# Side-chain changes in a minibinder for FlgD

The target was the flagellin biosynthesis protein FlgD from Bacteroidota.

Target sequence: MKLLGKIVALLGICFITQAHSPLAIGNTSSSINTPPVTYKCLIQMMNYTGERAYVVVSLVDPNGDYVKTLYVQGDDKEWFPDLKNWWSFSNGSSESIDAITGATIGNGQRNIISLSFDQSQVDSGYTIRFESAVENQEYYAIDAEVAIESATIRNTVNGKGYIRHIRMMPN

Starting binder sequence: MEEWEEVLVEVPDELTNEEDAMLMATIFAALVLGFNGVSINIDLEVAKRDDEYIVFKPKDPKSKYEIAFRKSDKKFFYRKV

Structure prediction before any mutation:
Amino acid sequence: MKLLGKIVALLGICFITQAHSPLAIGNTSSSINTPPVTYKCLIQMMNYTGERAYVVVSLVDPNGDYVKTLYVQGDDKEWFPDLKNWWSFSNGSSESIDAITGATIGNGQRNIISLSFDQSQVDSGYTIRFESAVENQEYYAIDAEVAIESATIRNTVNGKGYIRHIRMMPN
Amino acid sequence: MEEWEEVLVEVPDELTNEEDAMLMATIFAALVLGFNGVSINIDLEVAKRDDEYIVFKPKDPKSKYEIAFRKSDKKFFYRKV
């Protein structure tokens, strides 16, 4: 089979903010709202033995504190307490996670999720934390952790538990 | 139709093996499908490989596309089938 036949197919995803002109505000500064920075995040699960893993993806600040939940892979709330450190944060917070919760995926399968951050969180010591738990098996409080560093964020990160690989790609 | 179209997205530095190519092809499949939601499950398998190419296809037979990786210059291509 011949695969040659190179033609440009354009799949540009372009965020254009239409900047016109907030008026300059007095004194010493102007502020400009910047759009969020967005990524596709691939989650490759290990081919382990057991039930499908629950995975939670959280934004963590430079002090190691949870800021917010980014995604939950698992939609039966009965099992959320198994994600112990995350649940201690989320259950005590006012955040709503219904819109960022999806089903588990099979062992050895892949999920692509959408993540976004403030521009100010890039290169500022923030991380993305991946926690995982399987019914009647171990909980991994840090299965993977990805630094939100522009130089390294696209590197593959290997998981320590039920996650095999994490890979980020900018939109 | 058999015309391949290049996926024009900046590719990170080191694609050193078939597993890396499959991870990238999976992400590019999401982009080609116009994914703009919260999450999508995409499972690919190798359809064909030779000295020059690895071709990935979705395991779901109702999905009608392929992603090709060219080994010589580490570029990706897409087509509908």

All structures and binding outcomes here were computed, not measured.

Step 1. The p.Trp4Gln and p.Asp20Glu form of the binder was predicted to grip the target less tightly, so the start remained the working design. Binder loop residue Trp4 had rested against target Leu3, whereas glutamine found no lasting partner, and the pose shifted. Helix position 20 only grazed target Arg167 either way, making the lost hydrophobic contact the likelier cause.

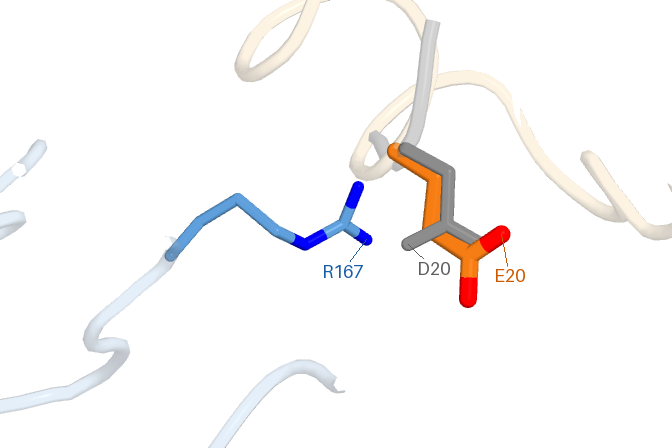
The p.Asp20Glu mutation beside target Arg167, with the old side chain gray, the new one orange and target residues blue. Only one of the repeated predictions is pictured each time, with dashes for its possible hydrogen bonds; the discussion ignores those that don't recur across predictions.

Step 2. Together, p.Leu8Lys and p.Val9Ser were likely neutral for predicted binding, and were not kept. These polar loop replacements gave up packing against target Val8 and most contact with target Met169. New contacts may have compensated: binder Glu10 met target Arg154, and binder Ser39 hydrogen-bonded to target Asn111.

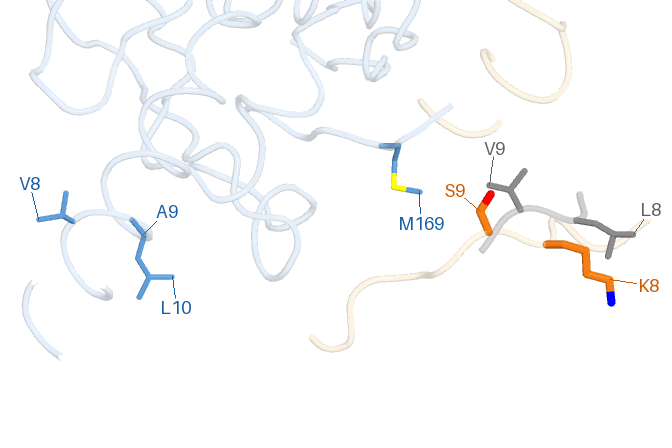
Mutations p.Leu8Lys and p.Val9Ser with target Val8 and Met169.

Step 3. For p.Glu14Asp with p.Leu15Val, the computed consequence for complex formation was a gain, and both joined the working design. Neither original loop residue had held a steady contact. Now binder Asp14 formed a salt bridge with target Arg167 and hydrogen-bonded to the backbone of target Thr156. The valine only brushed that arginine, so the shorter acid probably mattered more.

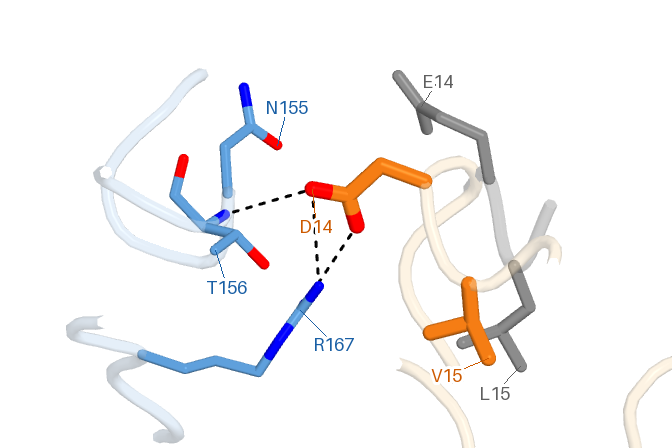
Mutations p.Glu14Asp and p.Leu15Val with target Thr156 and Arg167.

Step 4. The binder carrying p.Glu5Leu and p.Lys48Met was modelled as holding on about as tightly, and was set aside. Glancing contacts gave way to packing, of binder loop residue Leu5 against target Ala9 and binder strand residue Met48 against target Met1, without evident benefit.

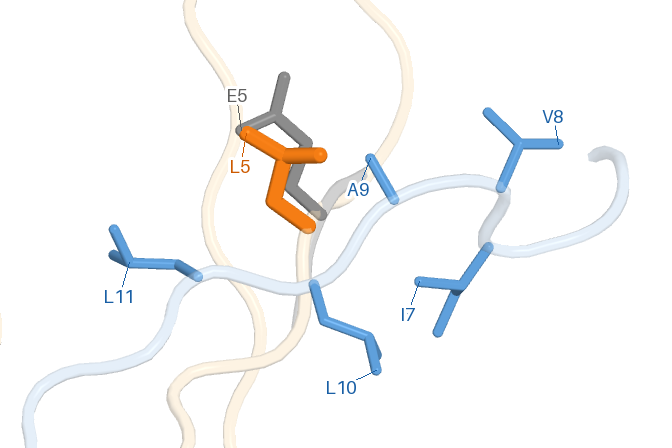
The p.Glu5Leu mutation alongside target Ile7 through Leu11.

Step 5. Relative to the working design, p.Leu31Val was expected to be neutral, and was not adopted. Valine in the binder's helix settled against target Lys40, which leucine had only skimmed. Target Met169 meanwhile exchanged binder Pro12 for Val9 and Phe28, perhaps an even trade.

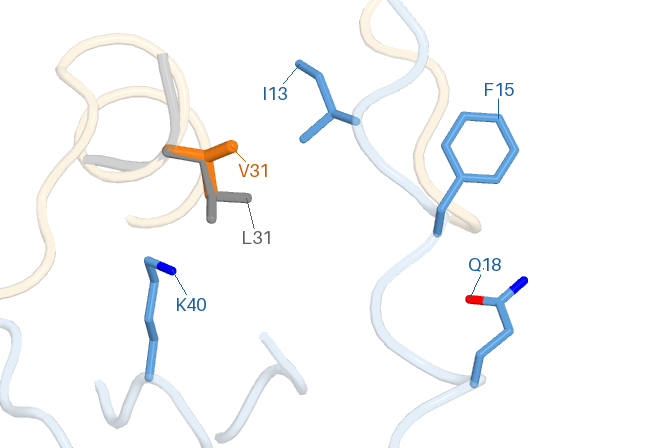
The p.Leu31Val mutation with target Ile13, Phe15, Gln18 and Lys40.

Step 6. The p.Leu23Asp mutation brought a predicted gain in complex formation and was carried forward. Leucine in the binder's helix had lain against target Leu42, Gln44 and His165. Aspartate still touched Leu42, but hydrogen-bonded to His165 and formed salt bridges with target Arg110 and Arg167. Binder Asp20 also paired with Arg167. An acid apparently suited this basic patch better than a hydrocarbon.

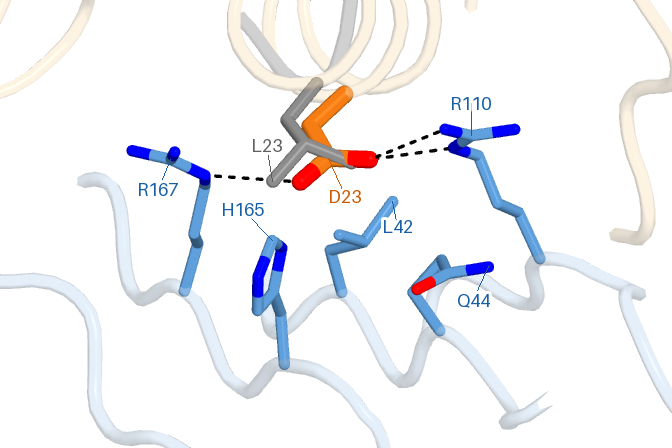
The p.Leu23Asp mutation among target Leu42, Arg110, His165 and Arg167.

Step 7. The p.Met24Leu form was predicted to grip about as tightly, so methionine stayed. It had reached from the binder's helix to target Arg167 and Met169, while leucine merely grazed the arginine. Binder Asp14 also lost its hydrogen bonding to target Thr156, possibly offset by gains such as binder Thr26 bonding to target Arg110.

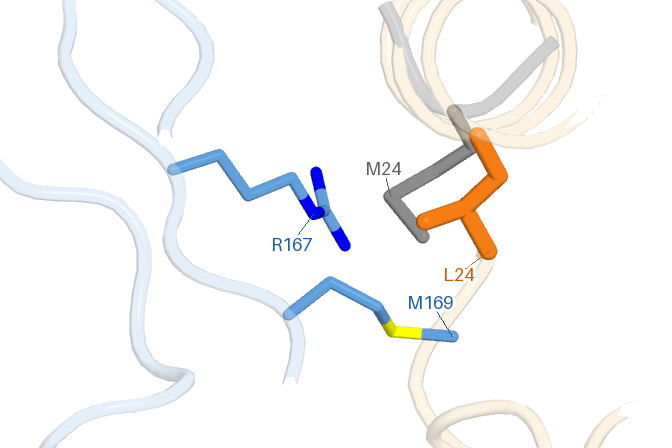
The p.Met24Leu mutation with target Arg167 and Met169.

Step 8. Combining p.Asp20Leu and p.Thr26Leu was likely detrimental to modelled binding, and the pair was dropped. In the binder's helix, both position 20 and Asp23 lost their salt bridges to target Arg167. Binder Leu26 kept threonine's contacts with target Leu42 and Arg110 but missed Ile112. Either change could have contributed.

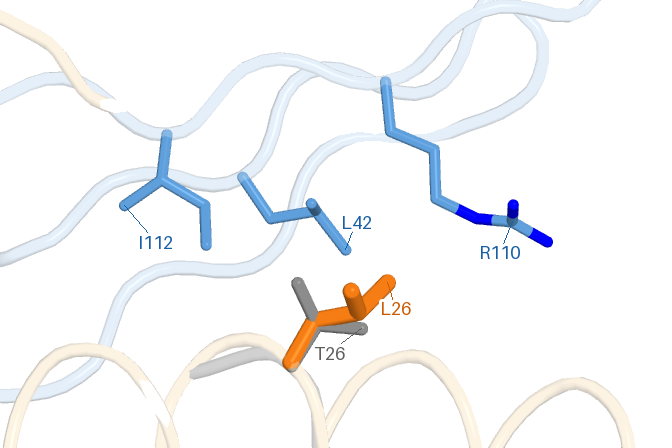
The p.Thr26Leu mutation with target Leu42, Arg110 and Ile112, the old binder overlaid on the new pose.

Step 9. With p.Asp23Arg and p.Ile27Val, the computed result was a large loss, and neither was kept. No reliable pose emerged, so new contacts could not be read. Arginine at binder position 23 would plausibly repel target Arg110 and Arg167, the aspartate's former partners, while valine would shrink the helix's hydrophobic face.

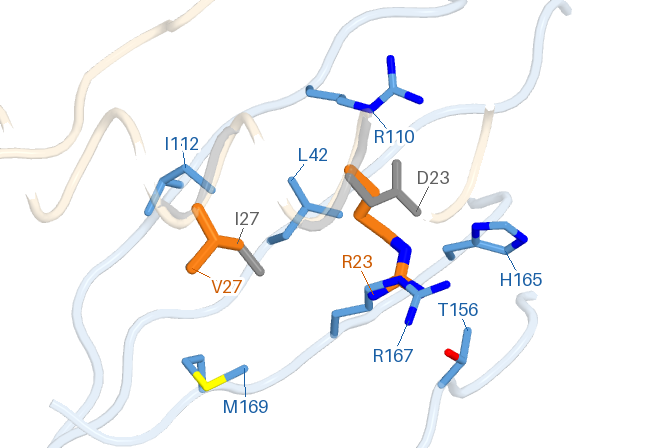
Mutations p.Asp23Arg and p.Ile27Val placed on the earlier pose, with target Leu42, Arg110, Ile112 and Arg167.

Step 10. The p.Ile27Val and p.Ser39Thr form was expected to grip less tightly, and was discarded. Binder Ile27 had spanned target Leu42, Ile112, Arg167 and Met169, but the smaller valine reached only Met169. On the binder's strand, Thr39 kept serine's contacts and added a hydrogen bond to the backbone of target Ile112, so the lost packing seemed the likelier culprit.

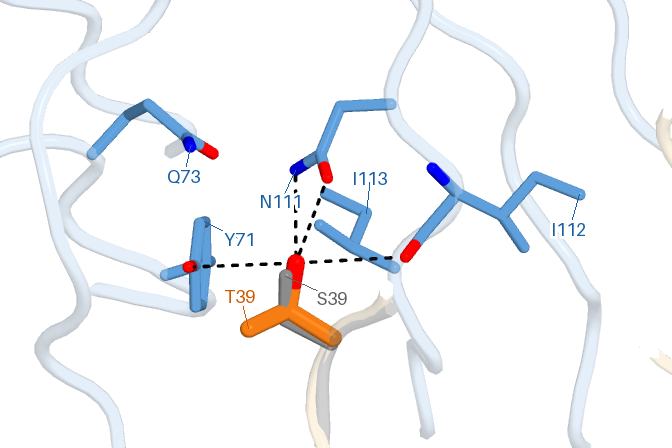
The p.Ser39Thr mutation with target Tyr71, Asn111 and Ile112.

Step 11. Pairing p.Glu19His with p.Ser39Asp was predicted to harm binding, leaving the working design unchanged. In the binder's helix, His19 hydrogen-bonded to target Arg110 and Arg164 but lacked glutamate's salt bridge to the latter. Binder Asp39 preserved serine's contacts, although binder Asn41 let go of the backbone of target Arg110. Either loss might explain the result.

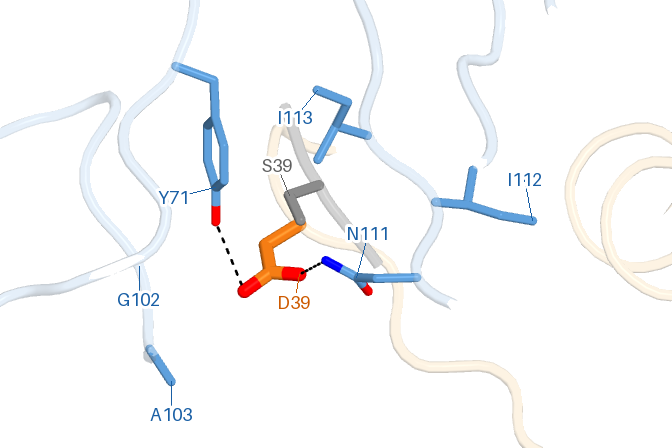
The p.Ser39Asp mutation with target Tyr71 and Asn111, the old binder overlaid on the new pose.

Step 12. For p.Glu10Pro with p.Gly37Met, the modelled effect on complex formation was a loss, and neither loop mutation was retained. Proline replaced glutamate's salt bridge to target Arg154 with a backbone hydrogen bond, perhaps a poor exchange. Methionine kept glycine's backbone bond to target Ser114 without adding contacts, and binder Thr26 slipped off target Leu42.

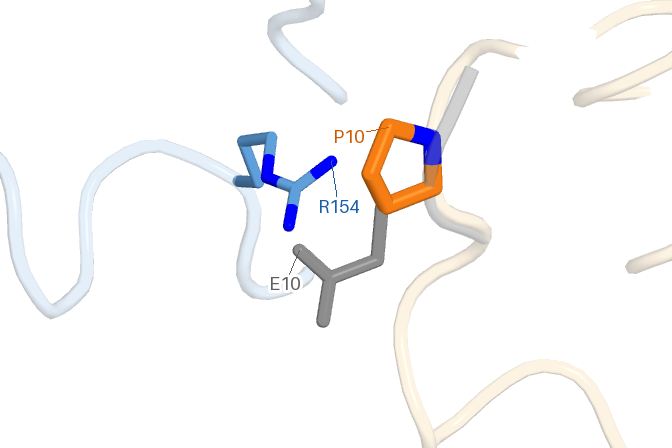
The p.Glu10Pro mutation with target Arg154, the old binder overlaid on the new pose.

Step 13. The binder bearing p.Asn41Thr and p.Ile42Trp had a weaker predicted grip and was passed over. On its strand, threonine hydrogen-bonded to target Asn111 but lost asparagine's bond to the backbone of target Arg110. Tryptophan, like isoleucine, hardly met that arginine. Binder Ala30 and Ile40 both left target Ile112, suggesting disturbed packing nearby.

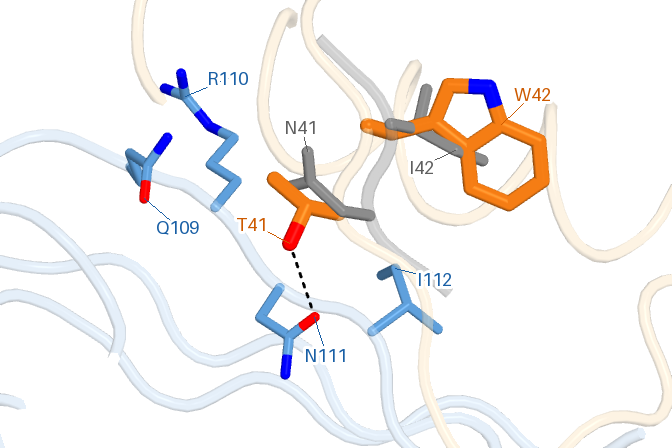
Mutations p.Asn41Thr and p.Ile42Trp with target Gln109 through Ile112, the old binder overlaid on the new pose.

Step 14. Together, p.Asp20Leu and p.Val38Asn were likely beneficial for predicted binding, and both entered the working design. Binder loop residue Asn38 kept valine's contacts with target Tyr71 and Ser114 and added a hydrogen bond to the backbone of target Ala99. Binder Leu20 nestled against target Thr156 and His165, and binder Ile42 paired backbones with target Arg110. The salt bridges from binder positions 20 and 23 to target Arg167 vanished as in step 8, so the accompanying mutation probably separated the two outcomes.

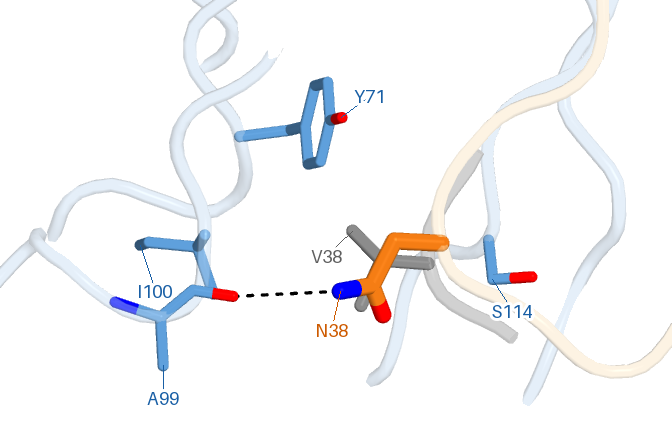
The p.Val38Asn mutation with target Tyr71, Ala99 and Ser114.

Step 15. The computed consequence of p.Glu19Arg with p.Met22Ile was a large loss in complex formation, and both were rejected. Binder position 19 gave up its hydrogen bond to target Gln44 and salt bridge to target Arg164, instead placing a positive charge near that arginine. Isoleucine leaned on target Arg110 as methionine had, which pointed to the charge reversal as the main cause.

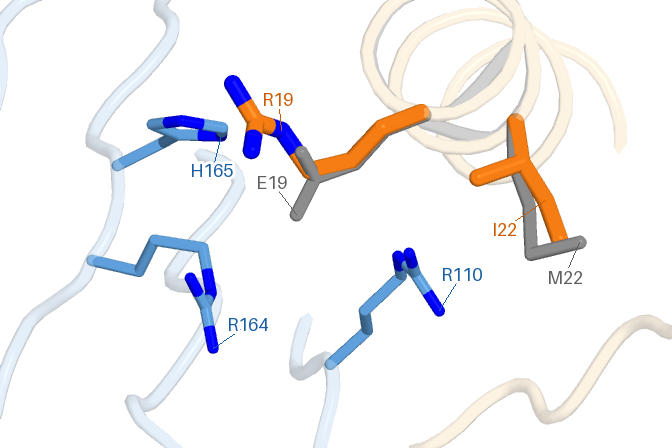
Mutations p.Glu19Arg and p.Met22Ile with target Arg110, Arg164 and His165, the old binder overlaid on the new pose.

The best design overall came from step 14 and was predicted to bind far better than the start. It carried p.Glu14Asp, p.Leu15Val, p.Asp20Leu, p.Leu23Asp and p.Val38Asn.

Final binder sequence: MEEWEEVLVEVPDDVTNEELAMDMATIFAALVLGFNGNSINIDLEVAKRDDEYIVFKPKDPKSKYEIAFRKSDKKFFYRKV

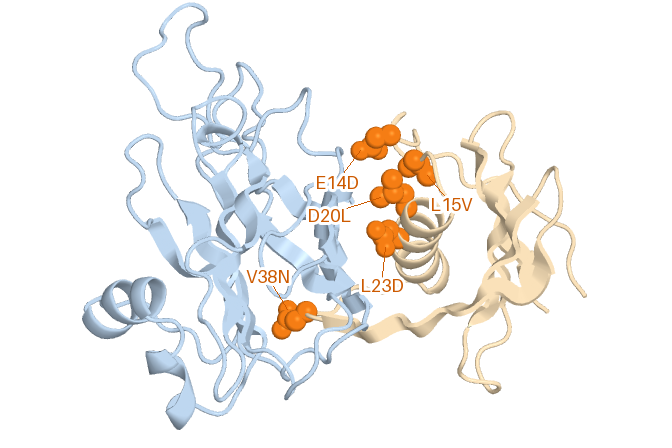
The final complex, with the target pale blue, the binder pale orange and side chains that differ from the start as orange spheres.

The predictions favored acids facing this target's arginines: binder Asp14 at Arg167, Glu19 at Arg164 and Asp23 at Arg110. Beside these, they favored a helix covering target Leu42, Ile112 and Met169, with a compact threonine at binder position 26 and isoleucine's hydrophobic reach at 27. Binder positions 37 to 42 supplied backbone hydrogen bonds along target Arg110 to Ser114, supported by the small polar side chains of binder Asn38, Ser39 and Asn41. The changes to avoid, all inferred from paired mutations, were trimming binder Trp4 or Ile27, disturbing the packing around target Ile112 and, above all, placing positive charge at binder position 19 or 23.